# Designing a nanobody against an Aspergillus peptidylprolyl isomerase

The target, a peptidylprolyl isomerase from Aspergillus: MGLERKVLSSGNGVDFPTSQDKVTVRYTLGLYDSSKADNNFMGDVIMASYGPPQTIPLEPGSNIRGFLEGVPQMSLGEHAILTFTPDMGLGEQGVYRRDGPLVTMNIPAHTNYVLDIELLAINDKKA

The starting nanobody, numbered sequentially along its chain: QVQLQESGGGLVQAGGSLRLSCAASGNTRRIIIMGWYRQAPGKEREFVAAINLLYNTYYADSVKGRFTISRDNAKNTVYLQMNSLKPEDTAVYYCASDNEDYWGQGTQVTVSS

Modelled complex:
């Protein structure tokens, strides 16, 4: 399955974001690690909001598909784990960067992503 | 191939503001992080600011609170809002991505006292 959602804490069940919205979220995105069952299979962290929530648009083409397809399934206030395949992330081949001042961590080929995400607002409507 | 094109540089008095833009074109789907470096005459290129795909921001200590980086992923464009400019901010500003092979041409910022 390309995208799987595990709800940790329910949202309000009525307000769902659309592709026309921007969302305010707290998140951690990492690599799937089958040995980390006690941490929702979150392995090495790629990026996270770190403190203040981030406001991120949902318009088509604006981000990885796991985010753009997964977040509209969440209702306002929901905390969920989104697990998705590399084609819904940065691609099946992975990302390998070794040098340079903006080097991100390497992302191995064929590795699923785990997104721990809390939906705090849809546009100006707060949870 | 990815091409980066900077714009928005110029001459400004100390205390003033400028907004730089950098548009990425070409094969951009693998760009995770974009940002800015600067190089003053006789100095090495130094990091200024960066922003990642999920909008986390990073700043050099020398610009925190004065500069704001933002991005529009749909347009593959990153912006640097520079406020409270000082003469020591004078430099050529380069756009960069998470692949060092993708540097912009640079845009001159000159801050007069």
């Amino acid at each position: 399955m390309g995208l799987e959602r595990k709800v940790l804490s329910s949202g309000n069940g009525v307000d769902f974001p659309t592709s026309q919205d921007k969302v305010t979220v707290r998140y951690t995105l990492g690599l799937y690690d089958s040995s980390k069952a006690d941490n929702n299979f979150m392995g090495d962290v790629i990026m996270a909001s770190y403190g203040p929530p981030q406001t991120i648009p949902l318009e088509p083409g604006s981000n990885i598909r796991g985010f753009l397809e997964g977040v509209p399934q969440m209702s306002l206030g929901e905390h969920a784990i989104l697990t998705f395949t590399p084609d819904m992330g940065l691609g099946e081949q992975g990302v390998y960067r070794r040098d340079g001042p903006l080097v991100t961590m390497n992302i191995p080929a064929h590795t699923n992503y785990v997104l721990d995400i809390e939906l705090l607002a849809i546009n100006d409507k707060k949870a | 191939q990815v091409q980066l094109q900077e714009s928005g540089g110029g001459l400004v008095q100390a205390g003033g503001s400028l907004r730089l833009s950098c548009a990425a074109s070409g094969n951009t789907r693998r760009i995770i992080i974009m940002g800015w470096y600067r190089q003053a005459p006789g100095k090495e290129r130094e990091f200024v600011a960066a922003i990642n795909l999920l909008y986390n921001t990073y700043y050099a200590d020398s610009v925190k609170g004065r500069f704001t980086i933002s991005r529009d992923n749909a347009k593959n464009t990153v912006y640097l809002q520079m406020n409270s400019l000082k003469p020591e901010d004078t430099a050529v500003y380069y756009c960069a991505s998470d692949n060092e092979d993708y540097w912009g041409q640079g845009t001159q910022v000159t801050v007069s006292s």

All structures and binding effects described here are model predictions, not experimental findings.

## CDR2 and the target's strands

The first design made the change Y55F in CDR2, which was predicted to be strongly deleterious. The binder's Y55 had rested against the target's strand residues I56 and P57, but with phenylalanine the model could not place the nanobody reliably. Only a hydroxyl had been removed, and since it had made no apparent hydrogen bond to the target, the contacts left the effect unexplained.

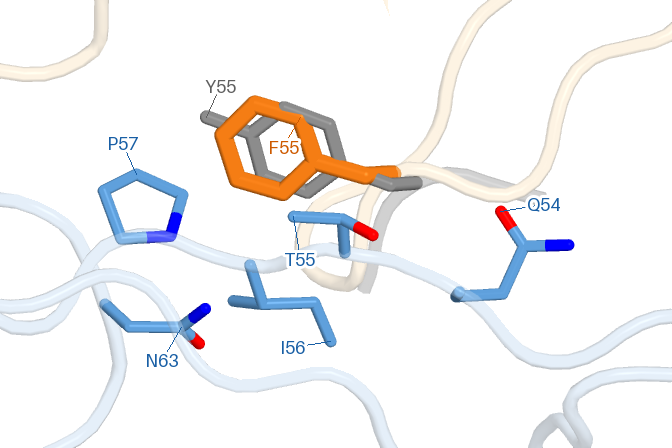
Y55F beside the target's I56 and P57, with the old side chain in gray, the new one in orange and target residues in blue. The close-ups each come from a single predicted structure, whose polar contacts are dashed; only those that persist from model to model count as bonds in the text.

N52F, also in CDR2, made the nanobody more likely to bind, by the model. Both side chains touched the target's M47, but an aromatic ring is probably a better partner for greasy methionine than a polar amide is. Nearby, the binder's N56 and Y58 gained packing against the target's A48 and Y50, respectively. This design became the baseline.

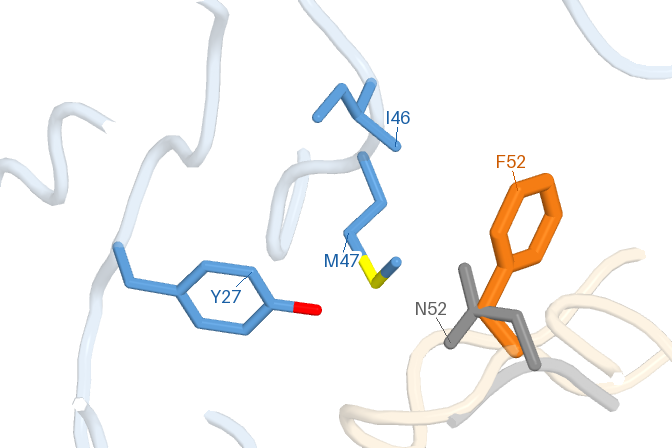
N52F with the target's Y27, I46 and M47.

## The three CDRs, from M47 to R98

In CDR3, N99R was predicted to be neutral and was not kept. Asparagine and arginine alike only grazed the target's R98, which may be why the added positive charge mattered little. The framework's Y37 lost its packing on the target's P101 without evident cost.

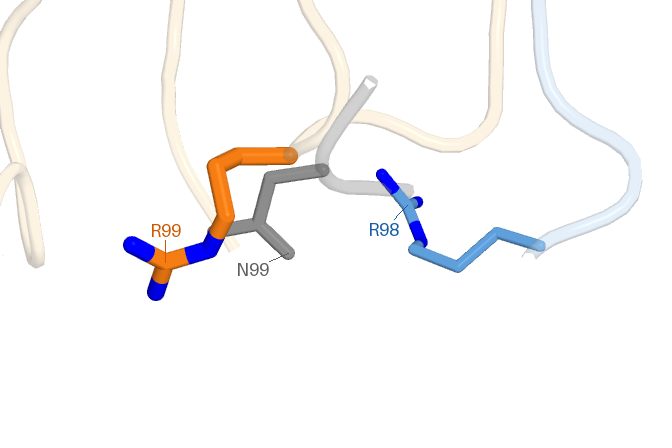
N99R beside the target's R98.

The next design paired I32T in CDR1 with N56Q in CDR2 and was less likely to bind, by the model. The smaller, more polar threonine kept contact with the target's L90 but lost I107. The longer glutamine lay against the target's A48 and Y50, giving up asparagine's hydrogen bonds to Y27 and the A48 backbone. Either loss could have been responsible.

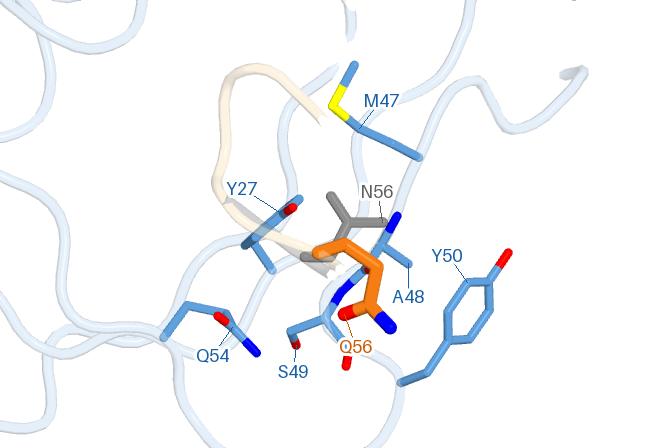
N56Q with the target's Y27, A48 and Y50.

Changing the CDR2 phenylalanine, F52H, was predicted to be highly deleterious. Histidine hardly reached the target's M47, and the binder's L53 and L54 lost their backbone hydrogen bonds to the target's N63 and Y27. A few new contacts elsewhere did not compensate. Together with the asparagine result, this suggested that position 52 needed a hydrophobic side chain, and that a ring alone was not enough.

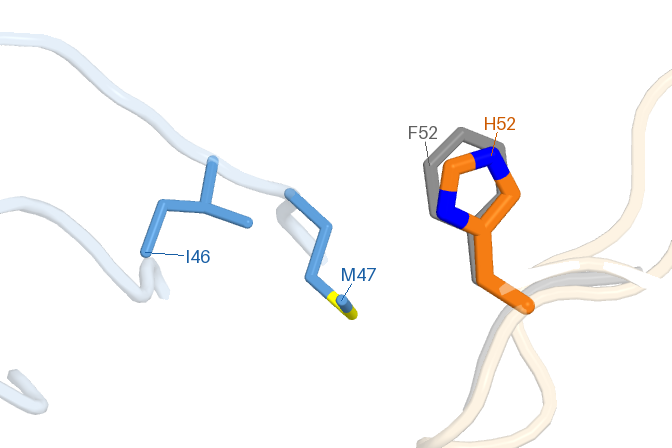
F52H beside the target's I46 and M47.

Two CDR2 changes, L53T and Y58I, were together predicted to be deleterious. Threonine still touched the target's M47 and kept the backbone hydrogen bond to N63, trading leucine's packing on N63 for a second hydrogen bond. Isoleucine at 58 lost tyrosine's contact with the target's Y50. The extra hydrogen bond apparently did not offset the lost packing, though neither change could be blamed alone.

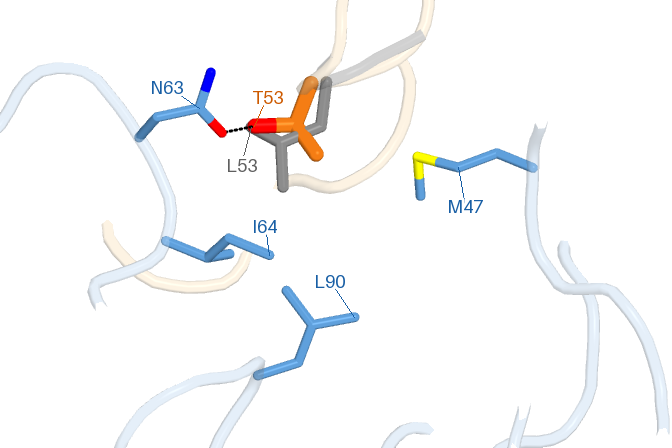
L53T with the target's M47, N63, I64 and L90.

## CDR3 and CDR2 on either side of the site

N99Y in CDR3 was predicted to be beneficial. Where asparagine had only brushed the target's R98, tyrosine packed against V95, a nonpolar partner that arginine had not engaged either. The binder's I32 also gained packing on the target's R97, its D98 formed a salt bridge with that arginine, and its Y102 hydrogen-bonded to the target's R98 backbone. The ring may have helped settle CDR3 against this loop. The baseline now carried N52F and N99Y.

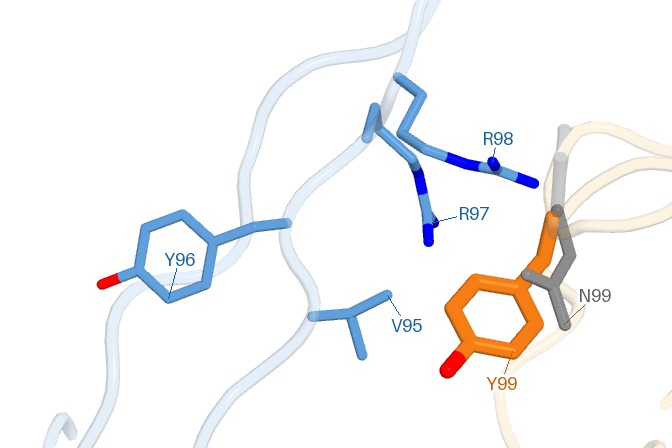
N99Y with the target's V95, Y96, R97 and R98.

With Y55K in CDR2 and Y102V in CDR3, the nanobody was much less likely to bind, by the model. No reliable complex emerged. Two rings had gone: Y55 from the target's I56 and P57, and Y102 from the target's R98 to P101 stretch, where it had both packed and hydrogen-bonded. Given Y55F, the lysine might have been enough to cause this, so little could be learned about the valine.

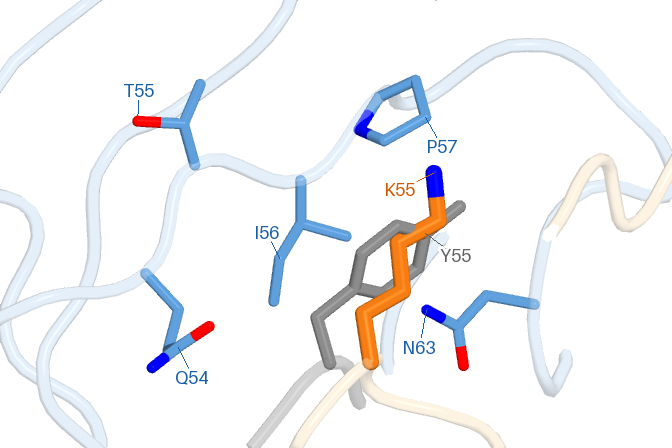
Y55K with the target's I56, P57 and N63.

Combining N56Y in CDR2 with Y102D in CDR3 was predicted to be strongly deleterious. The bulky tyrosine at 56 lay against the target's S49 and Y50 without the hydrogen bonds to Y27 and A48, and the binder's Y58 lost hold of Y50. The short aspartate at 102 made no lasting target contact. Both regions suffered, and their shares could not be separated.

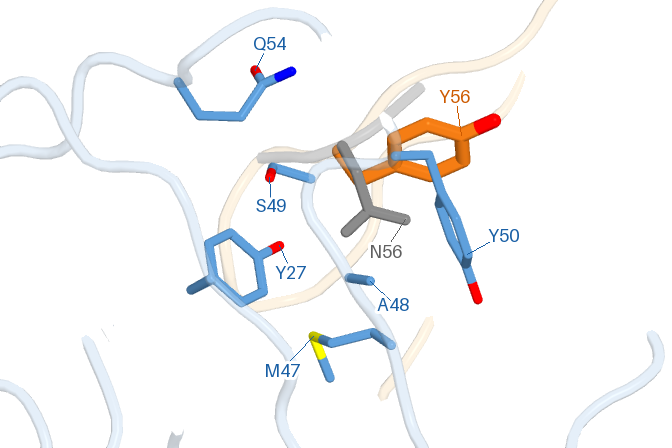
N56Y with the target's Y27, A48, S49 and Y50.

The single CDR3 change D98Q left the design far less likely to bind, by the model. Aspartate had paired with the target's R97 while packing on L102 and T104. Uncharged glutamine only skimmed the target's V95 and Y96, and the nanobody shifted, losing contacts in CDR1 and CDR2 as well. The salt bridge had probably helped fix its orientation.

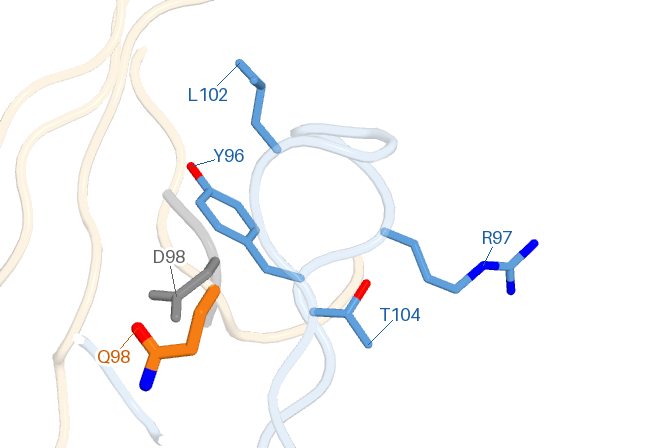
D98Q with the target's Y96, R97, L102 and T104.

## CDR1 and CDR2 around M47 and N63

I32L in CDR1 was predicted to be neutral, so the baseline stood. Leucine preserved the contacts with the target's L90 and I107 and exchanged R97 for M47, while the binder's D98 engaged R97 further. This nonpolar patch seemed to accept either branching pattern in a hydrophobic side chain of that size.

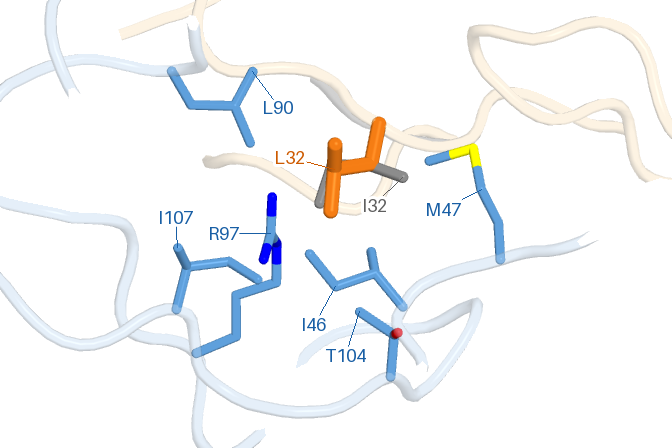
I32L among the target's M47, L90, R97 and I107.

By the model, L53K in CDR2 lowered the likelihood of binding. The backbone hydrogen bond to the target's N63 survived, but the packing on M47 and N63 disappeared, and new CDR1 contacts did not make up for it. As with threonine, keeping the backbone bond was not sufficient, which suggested that leucine's nonpolar bulk mattered.

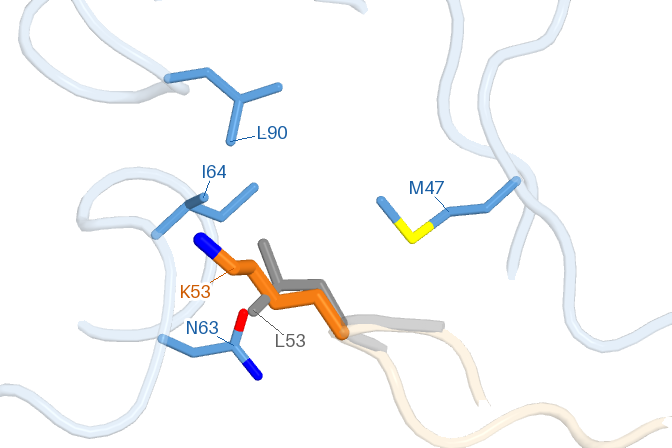
L53K with the target's M47, N63, I64 and L90.

Y55W, again in CDR2, was predicted to be severely deleterious. Tyrosine's packing on the target's I56 and P57 gave way to a complex the model could not settle. Tryptophan may have been too large, but the smaller phenylalanine had fared badly too. The position appeared to need tyrosine specifically, for reasons the contacts did not reveal.

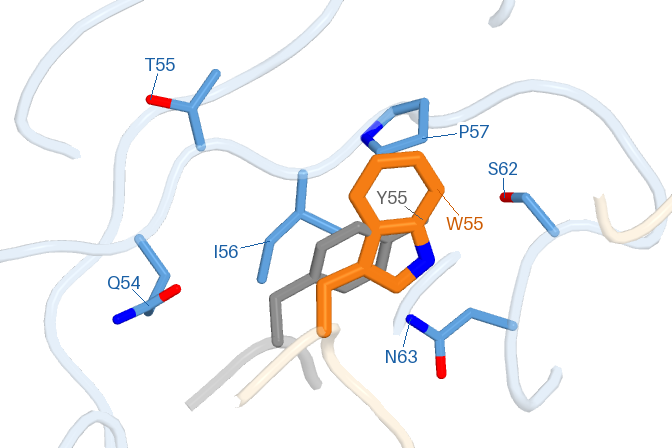
Y55W with the target's I56, P57, S62 and N63.

## The target's strands and its loop from R97 to T104

The design with N56S in CDR2 and D98W in CDR3 was much less likely to bind, by the model. Serine kept the hydrogen bond to the target's Y27 and touched M47 but lost the bond to A48. Tryptophan packed on the target's L102, T104 and M105 but could form no salt bridge. The nanobody shifted, pulling its I32 off the target's L90 and R97. The resemblance to D98Q pointed toward the lost charge, although serine may have contributed.

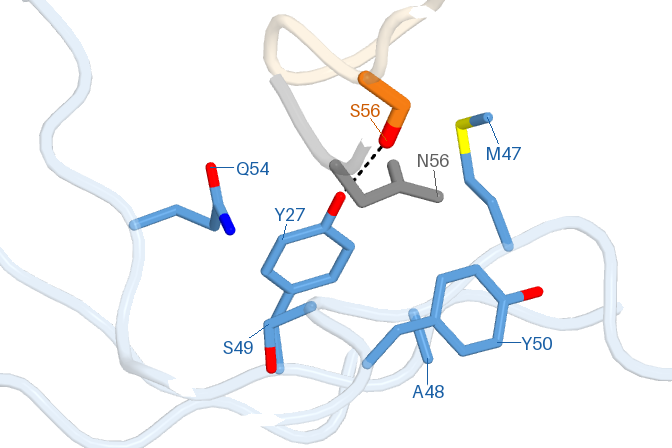
N56S with the target's Y27, M47 and A48.

Together, I33V in CDR1 and N56T in CDR2 were predicted to be beneficial, and both entered the baseline. Valine covered the target's L102 and T104 as isoleucine had. Threonine gave up some packing on the target's A48 but kept the hydrogen bonds to both Y27 and the A48 backbone, which no other replacement at 56 had done. The binder's I32 also gained contact with the target's I46. These small differences did not clearly explain the gain or show which change supplied it.

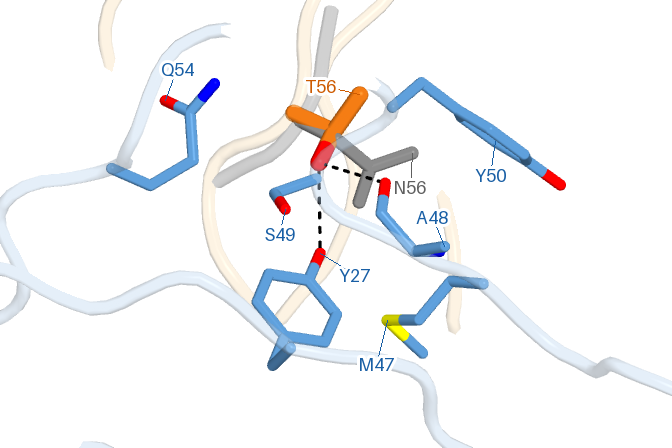
N56T with the target's Y27, A48 and S49.

Y55K in CDR2, this time with S97W in CDR3, was predicted to be strongly deleterious. The binder's Y55 had packed on the target's I56 and P57, while its S97 had only brushed the target's P101 and L102. With both replaced, the model found no dependable arrangement. Tryptophan may have crowded the loop, but every design lacking Y55 had ended this way.

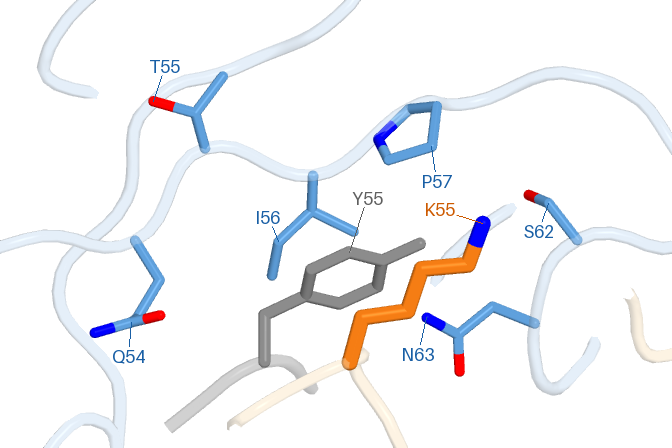
Y55K with the target's Q54, I56, P57 and N63.

## The interface as a whole

The best design carried I33V, N52F, N56T and N99Y. By the model, it was far more likely to bind than the starting nanobody, and its interface was predicted with confidence.

Its sequence: QVQLQESGGGLVQAGGSLRLSCAASGNTRRIIVMGWYRQAPGKEREFVAAIFLLYTTYYADSVKGRFTISRDNAKNTVYLQMNSLKPEDTAVYYCASDYEDYWGQGTQVTVSS

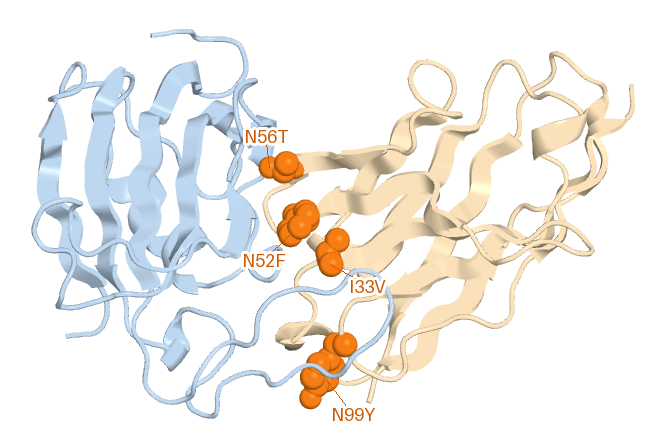
The whole final complex, with the target in pale blue, the binder in pale orange and the side chains that differ from the start as orange spheres.

In CDR2, the predictions favored hydrophobic F52 and L53 against the target's M47, and tyrosine at 55 against I56 and P57. Position 56 did best with a compact polar side chain, threonine or asparagine, that bonded to both the target's Y27 and its A48 backbone. The binder's L54 packed among the target's Y27, L29, M47, I56 and F67 and looked central, though it was never varied.

In CDR1, they favored isoleucine or leucine at 32 for the target's L90 and I107, and valine or isoleucine at 33 for L102 and T104. In CDR3, they favored an acidic D98 for the target's R97 and a tyrosine at 99 for V95. The binder's Y58 and Y102 also seemed worth keeping, although each was replaced only alongside another change.

The predictions argued against replacing Y55, even with another aromatic residue, removing the charge at 98, or placing polar side chains at 52 or 53. Less certainly, they also disfavored long or bulky residues at 56.